# Mutating a minibinder against a cyanobacterial Mur ligase domain

Our target was a Mur ligase C-terminal domain-containing protein from Cyanobacteriota.

Target sequence: MQWLNWRDRLLLIDGAHNPAGAEMLRHYVDHSDRVSHPVRWVIGMLKTKDHEDIFKALLRSGDSLYLVPVPDHLSADLEPLVTLATTVCPGLKECNVYDDVMAGLEASVRENERNSTIVLCGSLYLIGHFFKLTAVETQH

Starting minibinder, 82 residues: MDRGFEERLKRMLRPYMARKYGLPSPDNVVEVRVRQRPDGSFQAKALIRLRPGERLRLFVLNLTEEEAEEVVREGEERARRQ

Co-folded model of the target and the binder:
Amino acid sequence: MQWLNWRDRLLLIDGAHNPAGAEMLRHYVDHSDRVSHPVRWVIGMLKTKDHEDIFKALLRSGDSLYLVPVPDHLSADLEPLVTLATTVCPGLKECNVYDDVMAGLEASVRENERNSTIVLCGSLYLIGHFFKLTAVETQH
Amino acid sequence: MDRGFEERLKRMLRPYMARKYGLPSPDNVVEVRVRQRPDGSFQAKALIRLRPGERLRLFVLNLTEEEAEEVVREGEERARRQ
């Protein structure tokens, strides 16, 4: 669990990829003075994860969800996850599909009129990919 | 359910989503479907083309009844001013 300043926004980054990790992340989100609700979630998951239980642990009414692929051949198909998320959390404000983690994060920043907290989670592979991409950006 | 309102909402959602999601044009919202849920709120499902030649992306937006009424009101006001 790590806070990162990215493009003039604070991101919360966590490796939550199973229901237990998601419950721990939810607990932090609920009890931290640094978190501004509703949350903007940027999530990419592998197809083998317990998607329903992860969404149940994380999502609350009013939240926004940006679904992104993991750069791995086992990345979950995103359109079924839209149906699942909106079923699990009927009060979810929005659930939108993006082509990659950067596109999802850029949209979450652009649309963040209320300065809500942005959380990146769902896979250690996704987080590793994000840090690799931001290291390249920093060097240029 | 007022079918006239639902059709007005579908029509106004194209320009509304274009503004909300930073799209170049309402035409980037290729298809919109709207369903009123039992609690009176609306679920809008849209197929959006972000760039020419790219695949369509699924966007889902949930609006309270009051938010849907505002989308229509503001959209129709903007149309009258043009």
């Amino acid at each position: 669990m790590q806070w990162l300043n990215w493009r003039d926004r604070l991101l919360l980054i966590d490796g939550a990829h199973n229901p237990a990790g998601a419950e721990m992340l939810r607990h932090y989100v609920d009890h931290s003075d640094r978190v501004s609700h509703p949350v903007r979630w940027v999530i990419g998951m592998l197809k083998t994860k317990d998607h329903e239980d992860i969404f149940k642990a994380l999502l609350r009414s009013g939240d926004s969800l940006y679904l992104v692929p993991v750069p791995d051949h086992l990345s979950a198909d995103l359109e079924p996850l839209v149906t699942l998320a909106t079923t699990v959390c009927p009060g979810l404000k929005e659930c939108n599909v993006y082509d990659d983690v950067m596109a999802g994060l850029e949209a979450s920043v652009r649309e963040n009129e209320r300065n809500s907290t942005i959380v990146l989670c769902g896979s250690l592979y996704l987080i590793g990919h994000f840090f690799k991409l931001t290291a390249v950006e920093t060097q240029h | 359910m007022d079918r006239g309102f639902e059709e007005r909402l579908k029509r106004m959602l194209r320009p509304y989503m274009a503004r909300k999601y930073g799209l170049p044009s309402p035409d980037n919202v290729v298809e919109v479907r709207v369903r009123q849920r039992p609690d009176g709120s609306f679920q809008a499902k849209a197929l959006i083309r972000l760039r020419p030649g790219e695949r369509l992306r699924l966007f889902v937006l949930n609006l309270t009844e009051e938010e849907a009424e505002e989308v229509v009101r503001e959209g129709e006001e903007r149309a009258r001013r043009q």

Every structure and every effect described here was predicted by computation, and none was measured.

## 1. Leu61Val

We began on the binder's third strand, where Leu61 only grazed the target's Lys93 and Glu94. Leu61Val was predicted to be detrimental to binding, so the starting sequence remained our working design. Valine grazed the same residues, and binder Tyr21 gained a hydrogen bond to target Asn96. Those contacts did not explain the loss.

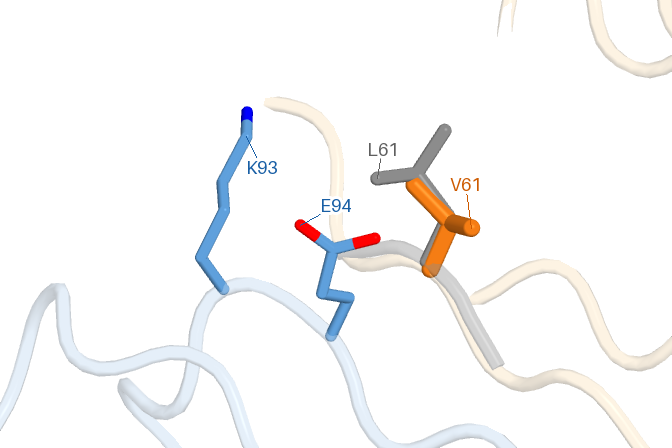
Leu61Val beside target Lys93 and Glu94, with the old side chain gray, the new one orange and target residues blue. Throughout, dashed lines are the polar contacts of just the one model drawn; some don't hold up in repeat predictions, and the text doesn't count them.

## 2. Tyr21Asp

In the binder's first helix, Tyr21 hydrogen-bonded to target Glu94 and lay against Asn96 and Glu111. Swapped into the working design, Tyr21Asp severely impaired predicted binding. The variant could not be placed reliably on the target. Presumably, losing the ring and bringing a negative charge near two glutamates both hurt.

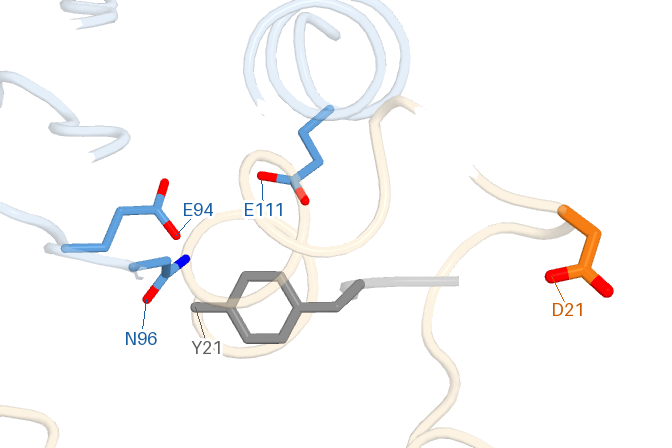
Tyr21Asp laid onto the earlier design's pose, with target Glu94, Asn96 and Glu111.

## 3. Leu61Ile

Back to binder Leu61 and its glancing contact with target Lys93 and Glu94. For the Leu61Ile variant, predicted affinity fell sharply. Yet isoleucine packed against Glu94, and binder Tyr21 again gained a hydrogen bond to target Asn96. Valine and isoleucine both branch at the beta carbon, which may fit poorly here. Notice that extra contacts did not guarantee a better design.

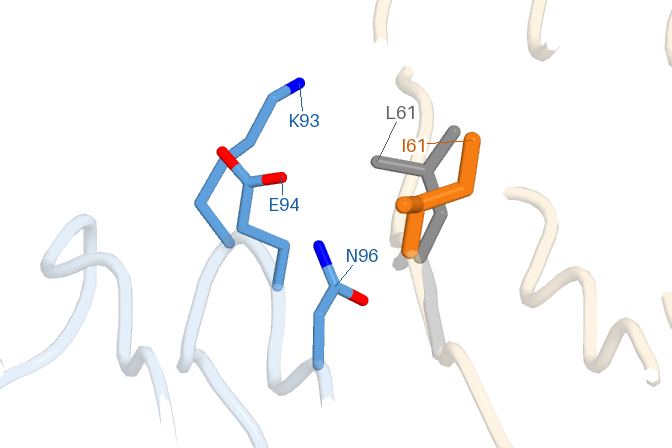
Leu61Ile with target Lys93, Glu94 and Asn96.

## 4. Val60Leu/Leu63Gln

Both mutations lay on the binder's third strand. Val60 rested on the target's helical Val82 and Thr86, its backbone hydrogen-bonding to Cys95 and Asn96, while Leu63 just brushed Lys93. The Val60Leu/Leu63Gln mutant was expected to bind far more avidly, and it became the working design.

Both new residues kept their predecessors' contacts, and binder Arg57 gained a salt bridge to target Glu79 and packing against Val97. The longer leucine may have filled the space against the helix better, but we could not divide the credit between the mutations.

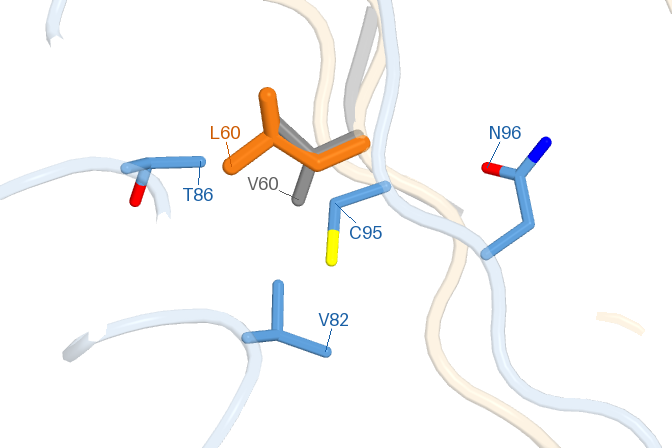
Val60Leu with target Val82, Thr86, Cys95 and Asn96.

## 5. Leu58Ile/Phe59Tyr

Along the same strand, binder Leu58 packed against target Glu79 and Val82 and paired backbones with Val97, while binder Phe59 covered Asn96 and Tyr98. The computed verdict on Leu58Ile/Phe59Tyr was strongly destabilizing for binding.

Both positions held their contacts, but binder Arg57 lost Glu79 and Val97, and binder Leu50 no longer rested on Tyr98. Small changes in shape seemed to have unsettled the neighbors.

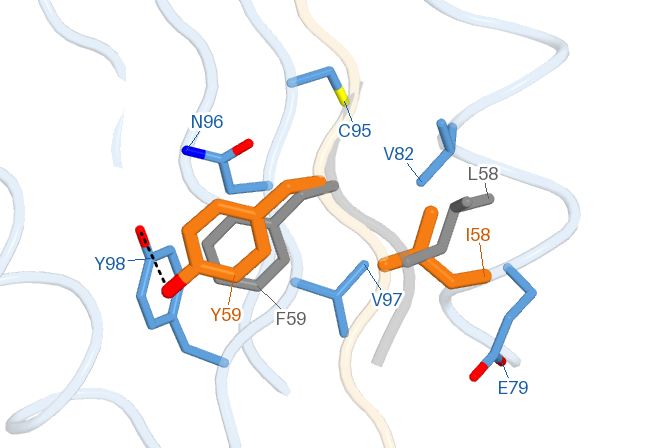
Leu58Ile/Phe59Tyr with target Glu79, Val82 and Cys95 through Tyr98.

## 6. Arg37Ile/Leu60His

Arg37, on the binder's first strand, hydrogen-bonded to the backbone of Pro90 in a target loop, and binder Leu60 sat on Val82 and Thr86. The Arg37Ile/Leu60His form was modelled as gripping the target much less tightly.

Isoleucine made no lasting contact. Histidine kept Thr86 and the backbone bonds but traded Val82 for Glu94 and Cys95. Binder Gln43 and Asn62 picked up bonds to Pro90, while Tyr21 and Leu50 lost their packing on the target. Either mutation could have been responsible.

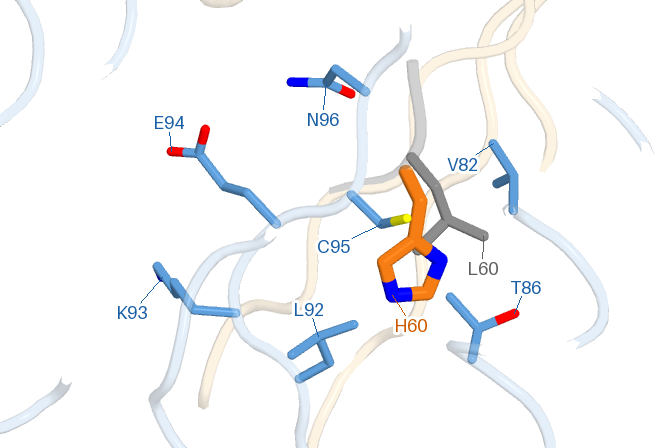
Leu60His with target Val82, Thr86 and Leu92 through Asn96.

## 7. Phe59Leu

Next came binder Phe59 alone, its ring lying across target Asn96 and Tyr98. Phe59Leu was predicted to be highly detrimental to binding. No dependable arrangement of the complex emerged. Leucine is also hydrophobic, so the ring's reach and flat shape probably mattered.

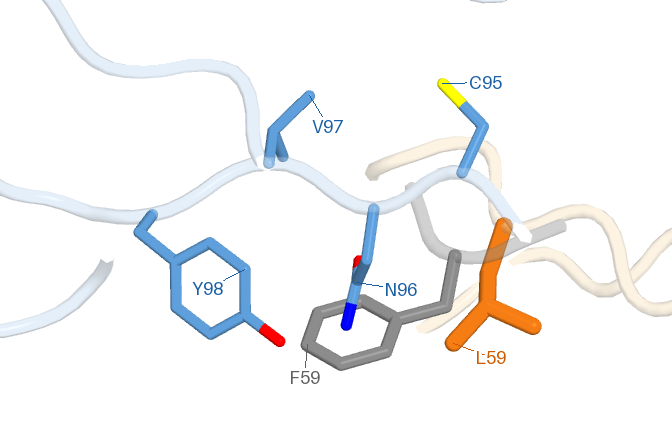
Phe59Leu with target Cys95, Asn96, Val97 and Tyr98.

## 8. Leu58Trp/Leu60Lys

These two binder leucines shared target Val82, with Leu58 also touching Glu79 and Leu60 touching Thr86. In the working design, Leu58Trp/Leu60Lys greatly impaired computed binding. The binder's position became uncertain. A bulky ring could have crowded the helix, and a charge could have been costly on this largely nonpolar patch.

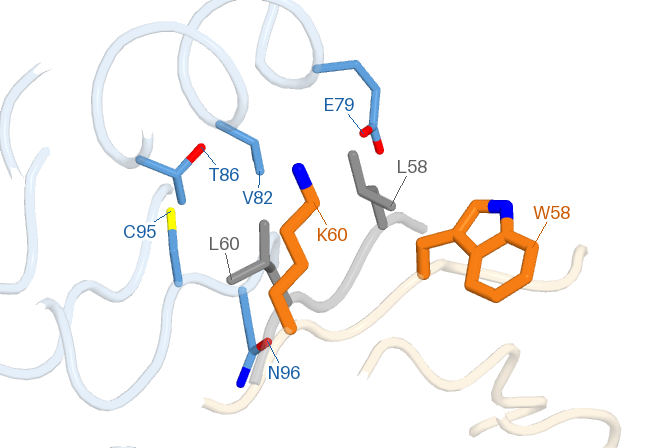
Leu58Trp/Leu60Lys with target Glu79, Val82, Thr86, Cys95 and Asn96.

## 9. Arg37Glu

Here the only change was at binder Arg37, the hydrogen-bond partner of the target's Pro90 backbone. For Arg37Glu, predicted affinity dropped steeply. Glutamate found no stable partner, and nothing else shifted. Arginine can donate a hydrogen bond to a backbone carbonyl, whereas glutamate, like isoleucine earlier, cannot, which likely explained the loss.

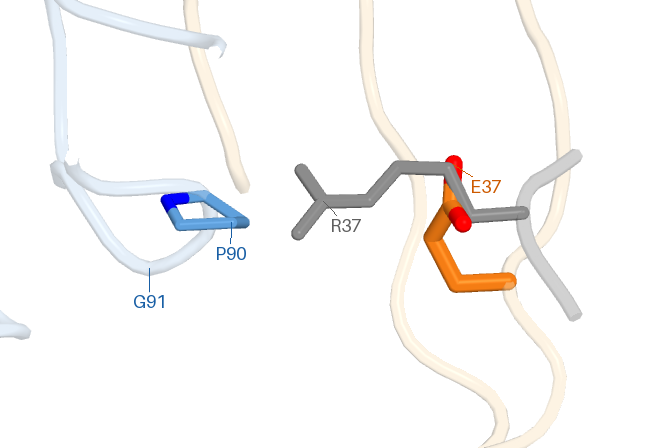
Arg37Glu with target Pro90 and Gly91.

## 10. Tyr21Trp/Leu60Phe

Recall that binder Tyr21 touched target Glu94, Asn96 and Glu111, and binder Leu60 touched Val82 and Thr86. The Tyr21Trp/Leu60Phe mutant was expected to bind far less avidly than the working design.

Tryptophan kept the Glu94 hydrogen bond but lost the packing. Phenylalanine, much like histidine, left Val82 and reached toward Leu92, Glu94 and Cys95. Contacts around target Pro90 rearranged, and the binder's Leu50 and Arg57 let go of Tyr98 and Glu79, respectively. One or both rings may have been too large.

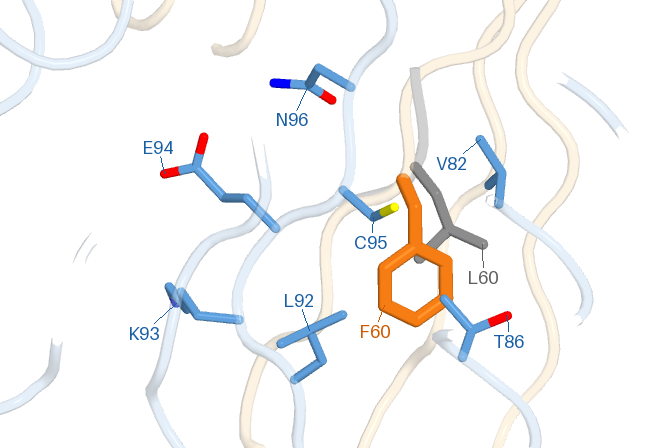
Leu60Phe with target Val82, Thr86 and Leu92 through Asn96.

## 11. Arg19Tyr/Glu67Gln

Arg19, in the binder's first helix, had no persistent target contact, while Glu67, in its second, formed a salt bridge with target Lys93. Arg19Tyr/Glu67Gln was computed to be heavily destabilizing for binding. We had no trustworthy pose to inspect. Neutralizing the partner of Lys93 was a plausible cause, though the tyrosine could have contributed.

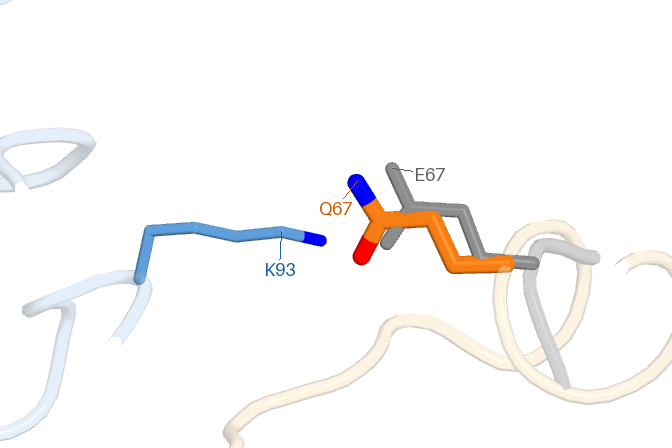
Glu67Gln laid onto the earlier design's pose, with target Lys93.

## 12. Gly4Ala/Arg37Leu

Gly4, early in the binder's first helix, made no regular contact with the target, and binder Arg37 bonded to the Pro90 backbone. The Gly4Ala/Arg37Leu form had a much looser predicted grip.

Neither new residue engaged the target. Binder Arg55 and Arg57 made new contacts with Asp99, and Arg57 lost its bridge to Glu79. The result fitted a need for a hydrogen-bond donor at position 37, although the alanine was never tested alone.

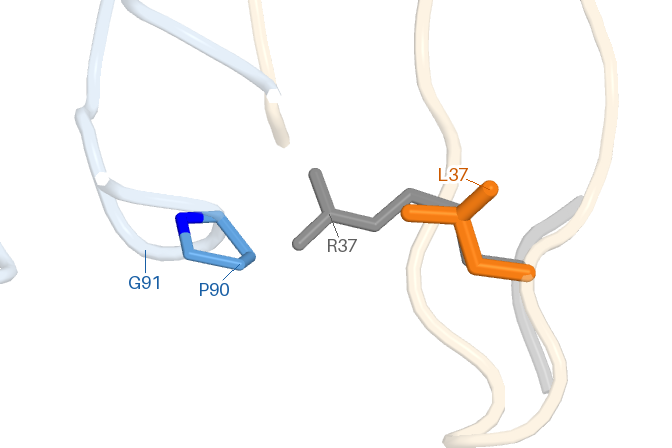
Arg37Leu with target Pro90 and Gly91.

## 13. Glu54Gly

In a binder loop, Glu54 sat close to the target's Asp99, another negative charge. Glu54Gly was predicted to be beneficial for binding, and we carried it forward in the working design. Glycine made no sustained target contact, so the gain probably came from relieving repulsion. Its backbone freedom might also have suited the loop.

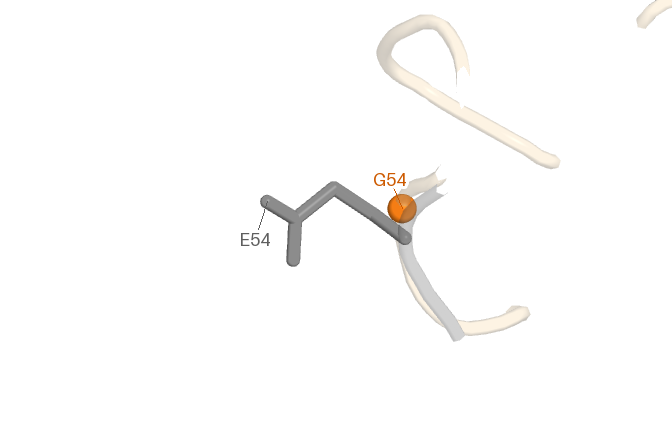
Glu54Gly, with no target residue near enough to be drawn.

## 14. Phe59Tyr

We returned to binder Phe59, over target Asn96 and Tyr98. Introduced on its own, Phe59Tyr impaired modelled binding. Tyrosine kept both contacts, but binder Leu50 lost Tyr98, just as in the Leu58Ile/Phe59Tyr variant. The added hydroxyl may have disturbed that neighboring packing.

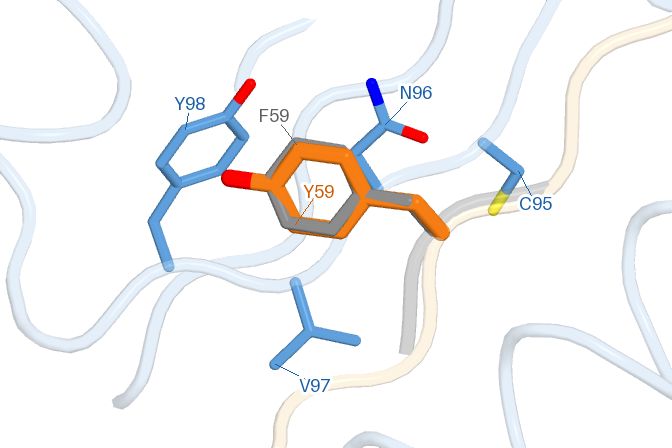
Phe59Tyr with target Cys95, Asn96, Val97 and Tyr98.

## 15. Arg51Lys

Binder Arg51, another loop residue, formed a salt bridge with target Asp99. For Arg51Lys, predicted affinity stayed about level, and the working design kept its arginine. Lysine made the same bridge, suggesting that either positive side chain would serve.

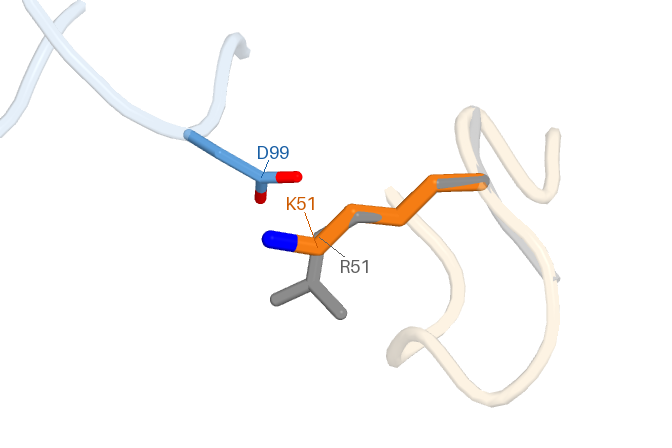
Arg51Lys with target Asp99.

## 16. Arg57Phe/Glu67Met

On the binder's third strand, Arg57 bridged to target Glu79 and Asp99 and leaned on Val97, while binder Glu67 paired with Lys93. The Arg57Phe/Glu67Met mutant was expected to bind much less avidly. Its placement on the target was unresolved. Neither replacement could form a salt bridge, a likely cause, though we could not say which mattered more.

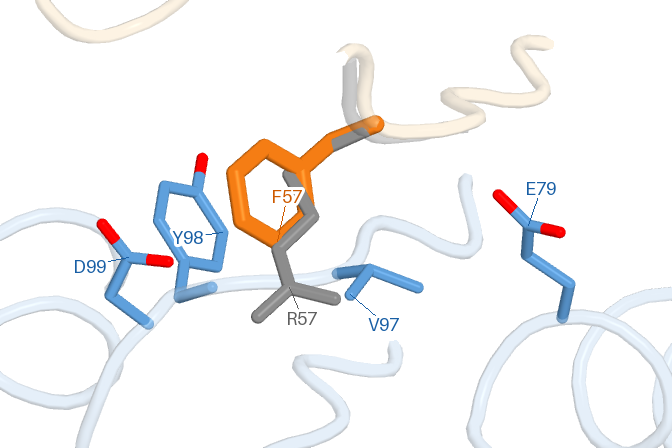
Arg57Phe with target Glu79, Val97, Tyr98 and Asp99.

## 17. Phe59Met

Once more we looked at binder Phe59 and its contact with target Asn96 and Tyr98. The computed verdict on Phe59Met was destabilizing for binding, so phenylalanine stayed. Methionine still touched both residues, but binder Tyr21 lost its hydrogen bond to target Glu94. A long, flexible chain seemed to replace the ring only in part.

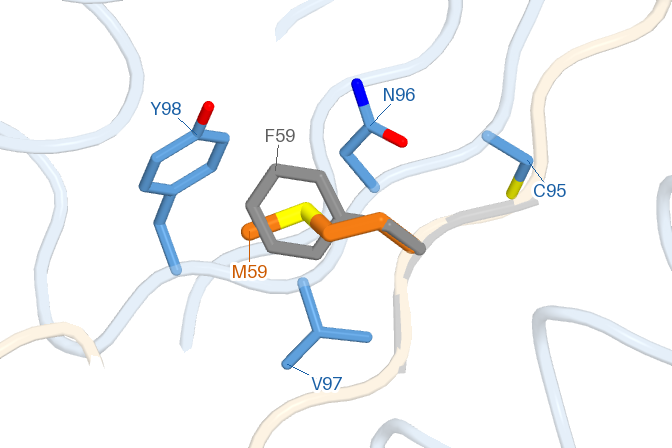
Phe59Met with target Cys95, Asn96, Val97 and Tyr98.

## What this target wants from a binder

The best design overall carried Glu54Gly/Val60Leu/Leu63Gln. Its interface was modelled with confidence, and it was predicted to bind far better than the starting sequence.

Final sequence: MDRGFEERLKRMLRPYMARKYGLPSPDNVVEVRVRQRPDGSFQAKALIRLRPGGRLRLFLLNQTEEEAEEVVREGEERARRQ

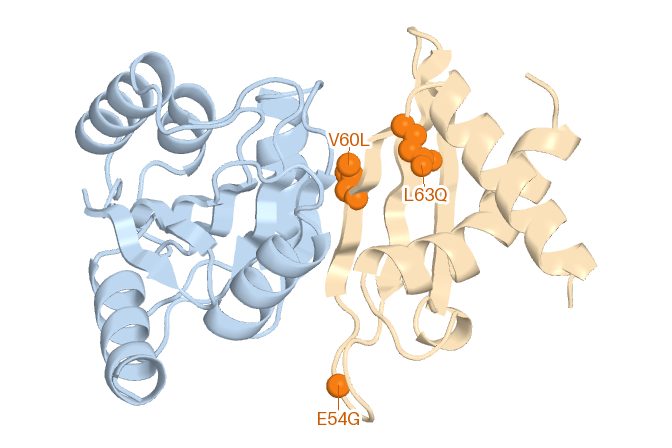
The whole final complex, with the target pale blue, the binder pale orange and side chains that differ from the start as orange spheres.

So what did the predictions favor? At the center was a binder strand whose positions 58, 60 and 62 paired backbones with target Val97, Cys95 and Lys93. Leucines at 58 and 60 suited the helix around Val82, and a plain phenylalanine ring at 59 suited Asn96 and Tyr98, with binder Leu50 alongside. Leucine was preferred at 61, and tyrosine at 21 supplied both packing and a hydrogen bond to target Glu94.

Around that center, the predictions favored arginine at 37 for the target's Pro90 backbone, and positive side chains at 51, 55 and 57 facing Glu79 and Asp99. Binder Glu67 and Lys20 complemented target Lys93 and Glu94, although Glu67 was changed only in double mutants and Lys20 was never varied.

They argued against acidic residues at binder positions 21, 37 and 54, against beta-branching at 61, and against even conservative replacements of Phe59. More tentatively, because the evidence came from paired mutations, they disfavored rings or a charge at 60, reshaping Leu58, and giving up the salt bridges at 57 and 67.